# Editing a minibinder against an L,D-transpeptidase domain

Target sequence: MLRIIGTLAALIALTGCASKFKTYNGPEVTRVILVKQERALHLMHKGVPLKSYDVGLGFAPNGHKEKEGDGRTPEGEYKIDRRNPDSEFHLSIGISYPNEKDIERAEEEGHDPGGDIFIHGRPWKYRKGGRDWTAGCIAVTNREIEEIYAMVRNETPITIIP

Starting binder sequence: MSPEELLALLGESEDTATRGFLILRRAMLELGYSEAEREEIMGEYYSAVMRAEAAVDNGEEPVEDLQAKFRRAFALLYERIKRSR

Predicted starting complex, target first:
Amino acid sequence: MLRIIGTLAALIALTGCASKFKTYNGPEVTRVILVKQERALHLMHKGVPLKSYDVGLGFAPNGHKEKEGDGRTPEGEYKIDRRNPDSEFHLSIGISYPNEKDIERAEEEGHDPGGDIFIHGRPWKYRKGGRDWTAGCIAVTNREIEEIYAMVRNETPITIIP
Amino acid sequence: MSPEELLALLGESEDTATRGFLILRRAMLELGYSEAEREEIMGEYYSAVMRAEAAVDNGEEPVEDLQAKFRRAFALLYERIKRSR
């Protein structure tokens, strides 16, 4: 006699454990919120967080990113606009920095605003965490980016609060 | 500052539930609440938010009442965390 409970548990485990690409069937993530002061990233469904993560920021974490190389993590309103399943940091999703305001400000000040701001996993050196080691990206653990990658779609708004 | 004044500074958008969450979390972190203590209090907040949203989604309550319900849930819990410390 086949055990239904054991069979179901095995199927779920194989789906979750066999691949870095997880399946997510829960409530939609309607927005992402990063609170830089708290190093907290929240995946929201309406007014309730579904998941929260402790993150690392850019190596100069105070203030809004103004130019390429400044080590700052952006602040303001953006959206998730890219996905990289082959990231050197396990998985990554991209943030729409620079927006139109960022570009205008950088041009007025004579700077390249930079770009390529992602939420991504960690290299082995930083696997246990650590604060503020990136060039401006938002770092989580490899297990955490697997969840985020599965839960968050392109066009999802992200608010980055100082 | 009163809870109502704090939420007013953050605006009266449809984001009131989110702003309440952020303010409650910030206040508890600053007051030294443990993760377990924060989860208990936030669980009450989330339950109130989800019940209000479900009631609107089910047609049981008008959408106009939603923001007031969020503010009330926030205010009660904000006062509790301040008094408990």
């Amino acid at each position: 006699m086949l055990r239904i409970i054991g069979t179901l548990a095995a199927l779920i485990a194989l789906t979750g454990c066999a691949s870095k690409f997880k399946t997510y069937n829960g409530p939609e993530v309607t927005r992402v919120i990063l609170v830089k002061q708290e190093r907290a990233l929240h995946l929201m469904h309406k007014g309730v967080p579904l998941k929260s993560y402790d993150v690392g920021l850019g190596f100069a974490p105070n203030g809004h990113k103004e130019k390429e190389g400044d080590g700052r993590t952006p602040e303001g309103e953006y959206k998730i606009d890219r996905r990289n399943p082959d990231s050197e940091f396990h998985l990554s999703i991209g943030i729409s920095y620079p927006n139109e305001k960022d570009i205008e400000r950088a041009e007025e000040e004579g700077h390249d605003p930079g770009g390529d701001i992602f939420i991504h996993g960690r290299p082995w050196k930083y696997r246990k965490g650590g604060r503020d080691w990136t060039a401006g990206c938002i770092a989580v653990t490899n297990r955490e980016i697997e969840e985020i990658y599965a839960m968050v779609r392109n066009e999802t708004p992200i608010t980055i609060i100082p | 500052m009163s809870p109502e004044e704090l939420l007013a500074l953050l605006g009266e958008s449809e984001d009131t539930a989110t702003r309440g969450f952020l303010i409650l979390r910030r206040a508890m972190l600053e007051l030294g609440y443990s993760e377990a203590e924060r989860e208990e209090i936030m669980g009450e907040y989330y339950s109130a938010v989800m019940r209000a949203e479900a009631a609107v989604d089910n047609g049981e309550e008008p959408v106009e009442d939603l923001q007031a319900k969020f503010r009330r849930a926030f205010a009660l819990l904000y006062e509790r965390i301040k008094r408990s410390r």

The target is an L,D-TPase catalytic domain-containing protein from Pseudomonadota, possibly a single domain of it. The site spans target strand residues including I33, H42, M44, V48 and P49, with Q37 and E38 in a helix and K46 and G47 in a loop. The 85-residue minibinder meets it with helices 1 and 2.

All structures and outcomes here are computed predictions, not measurements, and real binding may differ. Each candidate edits the running best binder, initially the starting design, and is compared with it.

## R25N

Q: Binder R25, in helix 1, forms a salt bridge with target E38 and rests against target H42. What happens with asparagine?

A: The candidate ranks far worse, and the binder cannot be placed reliably. Asparagine is shorter and neutral, so it probably loses both the charge pairing and the reach to H42.

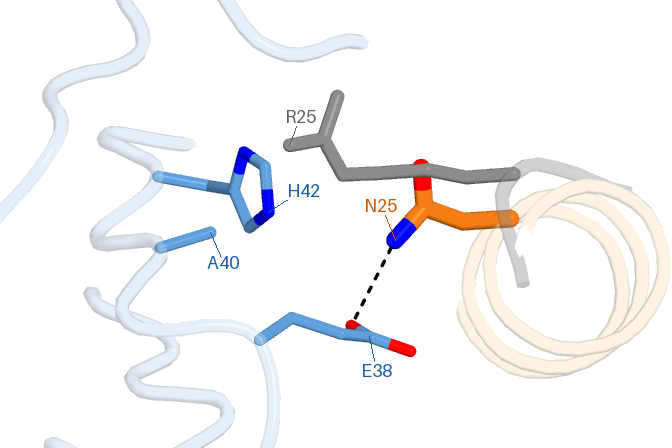
R25N is shown with the old side chain in gray, the new one in orange, and target E38, A40 and H42 in blue. Dashes in these pictures mark polar contacts in a single prediction; a bond that most other predictions lack is treated as absent in the text.

## L22F and D57S

Q: Binder L22, in helix 1, grazes target I33, V35, H42 and I161, while binder D57, in helix 2, brushes target K46. How do phenylalanine and serine fare?

A: The calculation strongly disfavors the pair and finds no dependable arrangement. The ring may crowd the strand surface, or removing a negative charge near K46 may be costly.

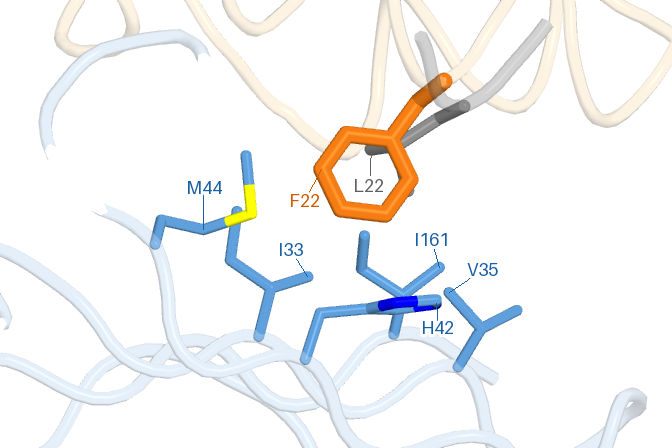
L22F is shown with target I33, V35, H42, M44 and I161.

## R25D and E53D

Q: Binder R25 pairs with target E38, and binder E53, in helix 2, lightly touches target K46 and G47. What if both become aspartate?

A: Predicted binding is much worse. Binder D25 only skims E38, plausibly because the attraction has become repulsion. New contacts from binder M1 and L9 to target P162, and binder L6 to target I161, do not compensate.

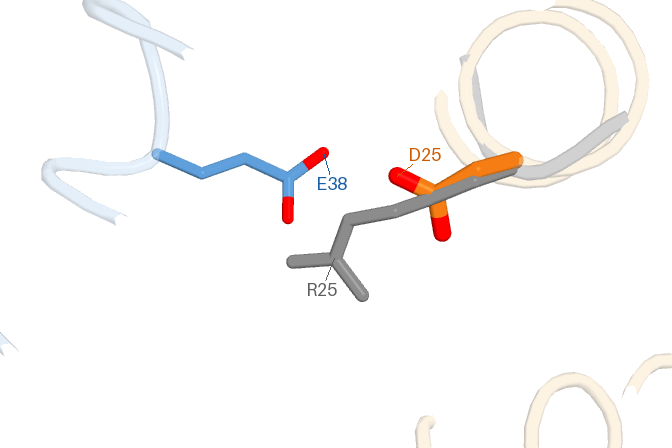
R25D is shown beside target E38, with the old binder overlaid on the new pose.

## F21L and Y46F

Q: Binder F21, in helix 1, lies against target H42, M44 and P49, and binder Y46, in helix 2, covers target V48 and P49. What do leucine and phenylalanine do there?

A: Together they rank far worse, leaving the binder's position uncertain. Both edits preserve hydrophobic character, so the lost ring at 21 or the lost hydroxyl at 46 may be responsible.

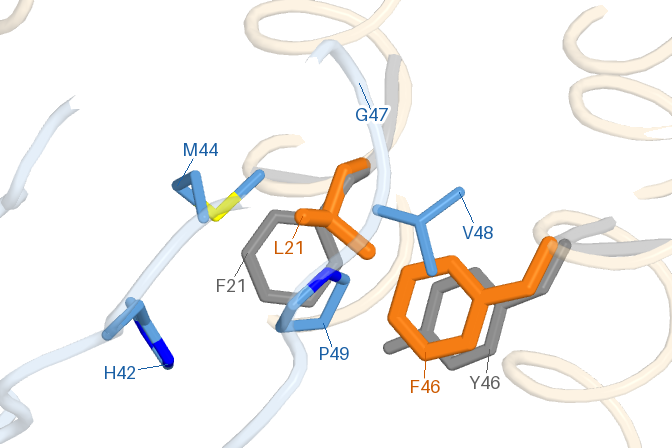
F21L and Y46F are overlaid on the earlier pose with target H42, M44, V48 and P49.

## F21H and L22E

Q: Binder F21 contacts target H42, M44 and P49, and its neighbor L22 sits lightly by target I33 and V35. How do histidine and glutamate compare?

A: This candidate is predicted to bind far worse, and no clear binding mode emerges. Burying polar groups against mostly nonpolar side chains probably costs them their hydration with little in return.

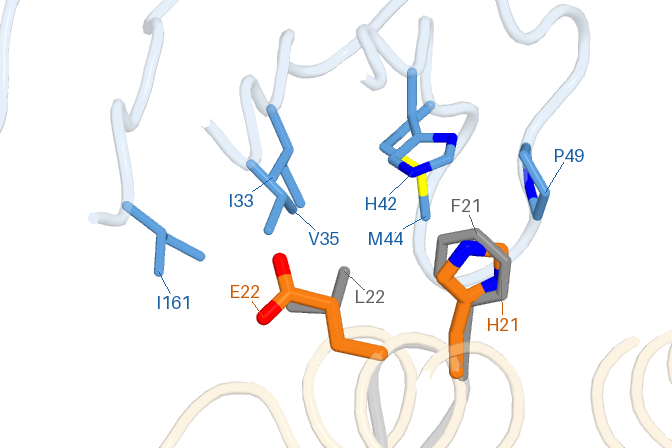
F21H and L22E are overlaid on the earlier pose with target I33, V35, H42, M44 and P49.

## Y46W

Q: Binder Y46 rests on target V48 and P49. What does tryptophan do in its place?

A: It is heavily disfavored by the calculation, with no trustworthy placement of the binder. This edit stands alone, and the likely explanation is that the larger double ring lacks room.

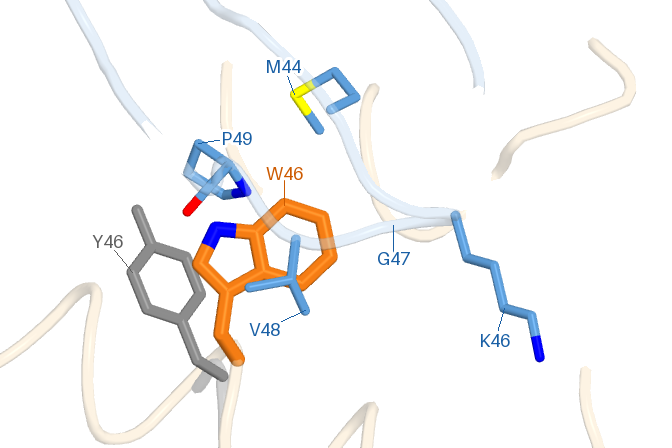
Y46W is overlaid on the earlier pose with target M44, K46, G47, V48 and P49.

## F21I and R26E

Q: Binder F21 covers the patch around target M44. Binder R26, also in helix 1, hydrogen-bonds to target Q37 and forms a salt bridge with target E38. What follows from isoleucine and glutamate?

A: The pair ranks much worse, and the complex is poorly defined. Glutamate could repel E38, and branched isoleucine may be a poor substitute for a flat ring. Their effects cannot be separated here.

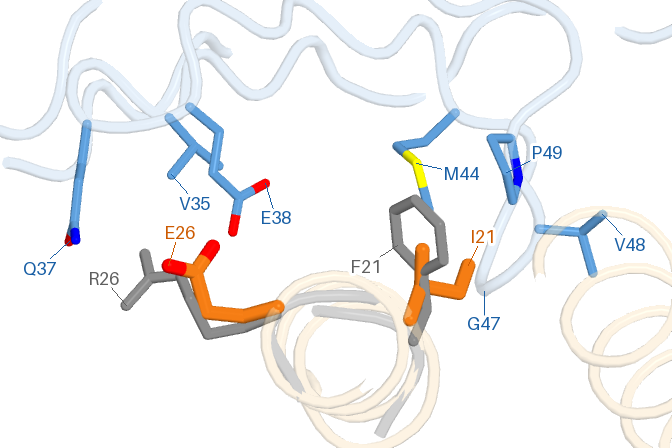
F21I and R26E are overlaid on the earlier pose with target Q37, E38, M44 and P49.

## A17M and D57M

Q: Binder A17, in helix 1, just reaches target G47, as binder D57 does target K46. What if both become methionine?

A: Much worse binding is predicted, without a reliable pose. The target loop may leave space for only a small residue at binder position 17, although losing the aspartate could also matter.

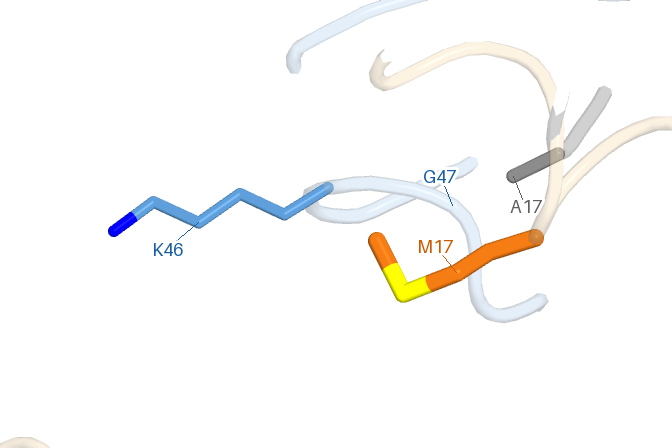
A17M is shown with target K46 and G47.

## F21V

Q: The ring of binder F21 meets target H42, M44 and P49. How does valine fare on its own?

A: Valine ranks far worse and gives no convincing placement. This isolates position 21, suggesting that a small hydrophobic side chain cannot span the patch that phenylalanine covers.

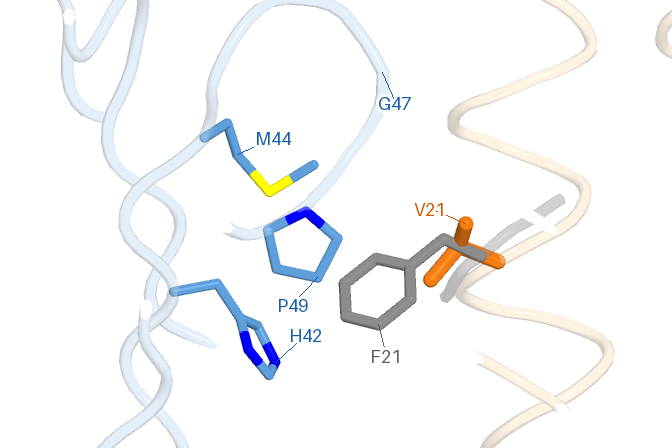
F21V is overlaid on the earlier pose with target H42, M44, G47 and P49.

## Y45F and E53W

Q: In helix 2, binder Y45 has no consistent target contact, and binder E53 grazes target K46 and G47. What comes of phenylalanine and tryptophan?

A: The candidate ranks better and becomes the running best, carrying both edits forward. Binder W53 lies against K46 and hydrogen-bonds to its backbone, while binder F45 still lacks a lasting contact. Elsewhere, the backbone of binder M1 gains a hydrogen bond to target Q37, and binder T18 settles against target I33.

Tryptophan offers a broad face for lysine's hydrocarbon chain and an NH for a backbone carbonyl. That may explain the gain, though Y45F could contribute.

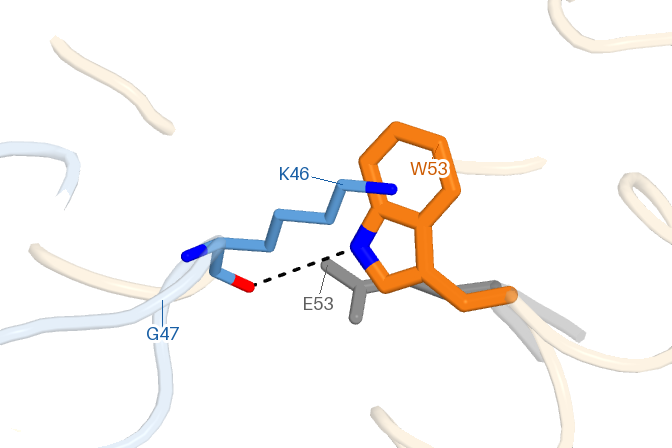
E53W is shown with target K46 and G47.

## A17Y and L29N

Q: Binder A17 now sits against target G47, and binder L29, further along helix 1, against target E38. How do tyrosine and asparagine fare?

A: The calculation strongly disfavors them and cannot settle on a pose. Tyrosine may collide with the loop, as methionine might, while asparagine may give up leucine's packing.

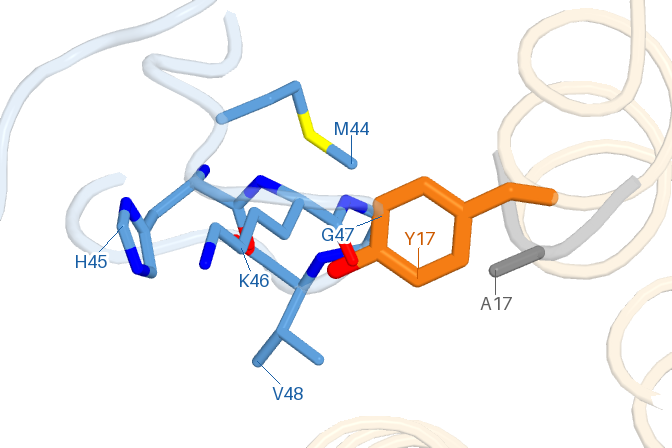
A17Y is overlaid on the earlier pose with target M44, H45, K46, G47 and V48.

## R19V

Q: Binder R19, in helix 1, makes no persistent contact with the target. What happens with valine?

A: The ranking is essentially unchanged, and the edit is not kept. Valine also finds no regular partner, which probably explains the indifference.

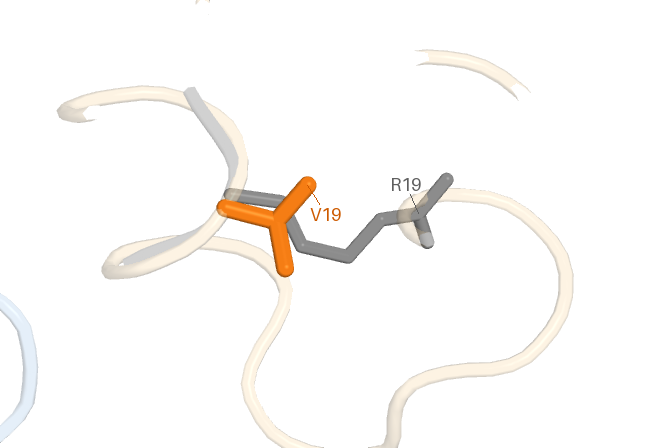
R19V is shown with no target residue near enough to draw.

## R25Y and R26Q

Q: Binder R25 and R26 both form salt bridges with target E38, and also contact target H42 and Q37, respectively. What if they become tyrosine and glutamine?

A: The binder is predicted to bind far worse, and its placement becomes doubtful. Both replacements can form hydrogen bonds, but neither offers the positive charge that E38 appears to favor.

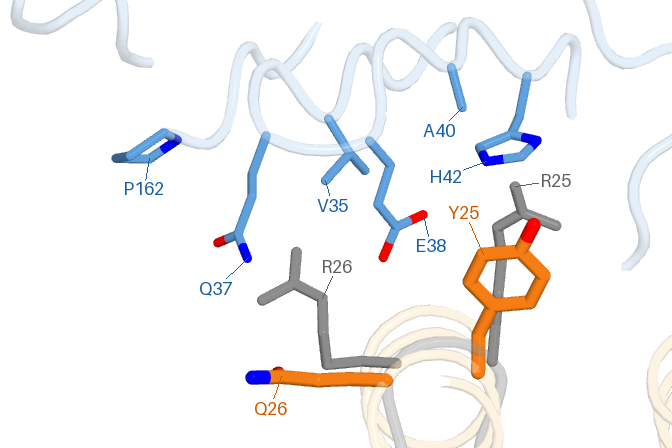
R25Y and R26Q are overlaid on the earlier pose with target Q37, E38 and H42.

## T16I and Y46S

Q: Binder T16, in helix 1, has no stable target contact, while binder Y46 lies on target V48 and P49. How do isoleucine and serine compare?

A: The calculation favors the pair, and both edits join the running best. Binder S46 still contacts V48 but not P49, and binder M50 now meets V48 too. Binder I16 finds no steady partner, and binder M1 loses its hydrogen bond to target Q37.

A smaller residue at 46 may let helix 2 settle closer, consistent with tryptophan's poor showing there. Isoleucine could also help by stabilizing helix 1.

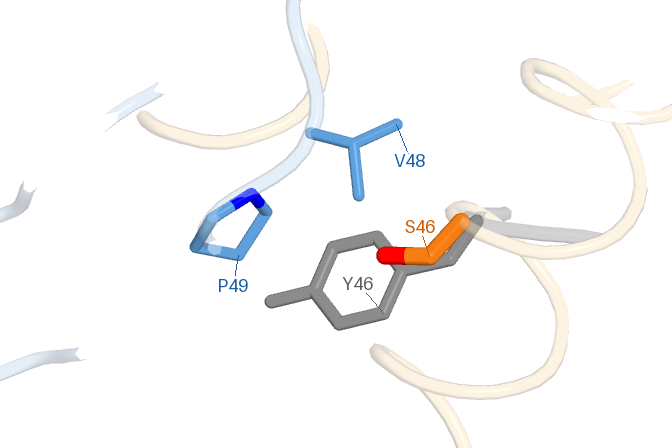
Y46S is shown with target V48 and P49.

## L22K

Q: In the running best, binder L22 rests against target I33. What does lysine do here?

A: It ranks far worse. The binder adopts a different pose, in which its K22 has no sustained target contact. A charge is probably unwelcome against this hydrophobic strand surface.

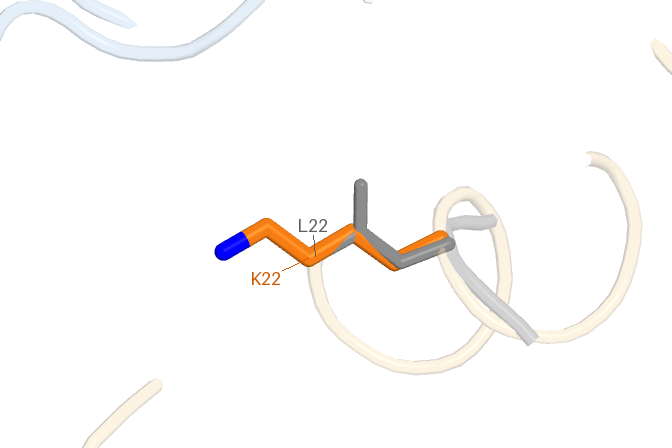
L22K is shown with the old binder overlaid on the new pose and no target residue near enough to draw.

## F21M and L29Y

Q: Binder F21 contacts target H42, M44 and P49, and binder L29 leans on target E38. What results from methionine and tyrosine?

A: Predicted binding is far worse, with no well-defined complex. Flexible methionine may not reproduce the ring's fit, though bulkier tyrosine at 29 could share the blame.

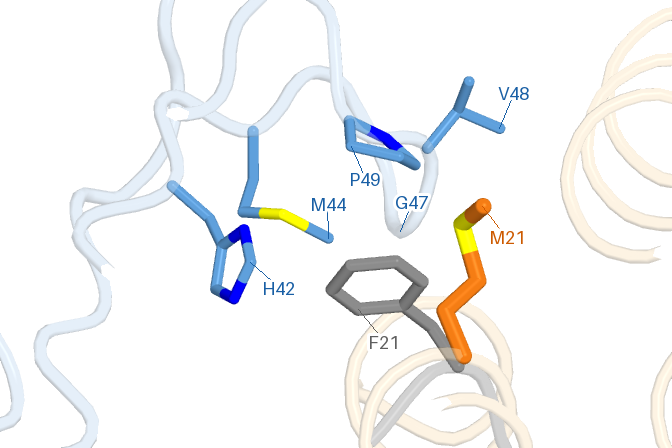
F21M is overlaid on the earlier pose with target H42, M44, G47, V48 and P49.

## G11K

Q: Binder G11, in helix 1, has no consistent contact with the target. What happens with lysine?

A: The candidate is predicted to bind better and becomes the running best. Binder K11 lies near target R31, another positive charge, so the contacts do not explain the gain. One possibility is that lysine supports the helix better than flexible glycine.

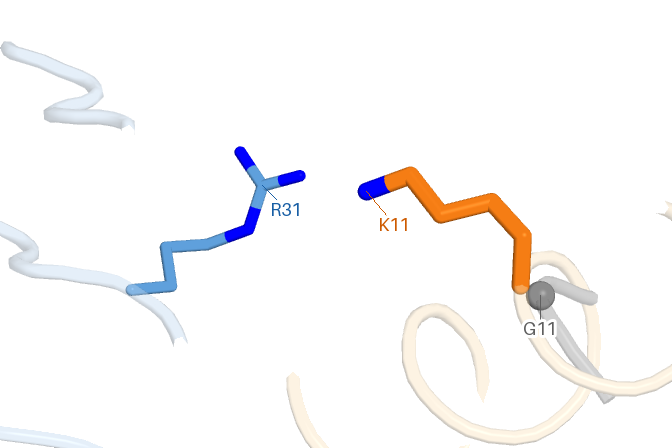
G11K is shown with target R31.

## The resulting design

The overall best carries G11K, T16I, Y45F, Y46S and E53W. It ranks far better than the start, and its interface is predicted with confidence.

Final binder sequence: MSPEELLALLKESEDIATRGFLILRRAMLELGYSEAEREEIMGEFSSAVMRAWAAVDNGEEPVEDLQAKFRRAFALLYERIKRSR

In this model, binder E14 also hydrogen-bonds to target T30 and lies against target K46. Binder M50 reaches target H45 as well as V48, and binder D57 forms a salt bridge with target K46.

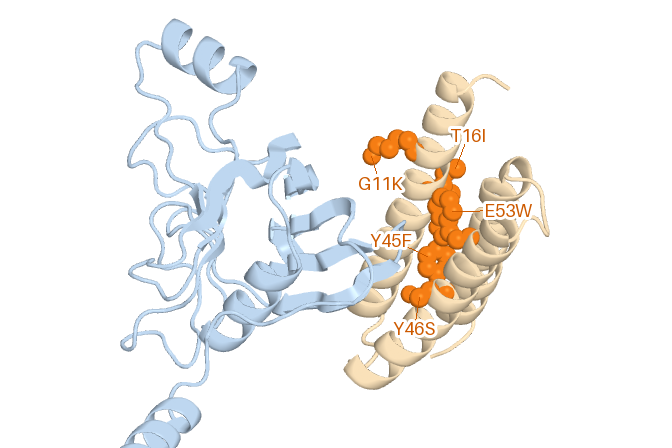
The whole final complex is shown with the target in pale blue, the binder in pale orange, and side chains that differ from the start as orange spheres.

## What this target wants from a binder

On binder helix 1, the predictions favor phenylalanine at 21 over target H42, M44 and P49, leucine at 22 against target I33, and arginine at 25 paired with target E38. Single edits support each of these. They also favor keeping the binder's small A17, positive R26 and aliphatic L29, although that evidence comes from paired edits. Lysine is preferred to glycine at binder position 11, for uncertain reasons.

On binder helix 2, the favored arrangement places a small S46, with hydrophobic V49 and M50, against target V48, while binder W53 and D57 engage target K46. Neither the serine nor the tryptophan is tested alone.

The predictions argue against replacing the phenyl ring at binder position 21, putting a charge at 22, removing positive charge near target E38, or enlarging binder position 46. Added bulk beside target G47 is probably best avoided too.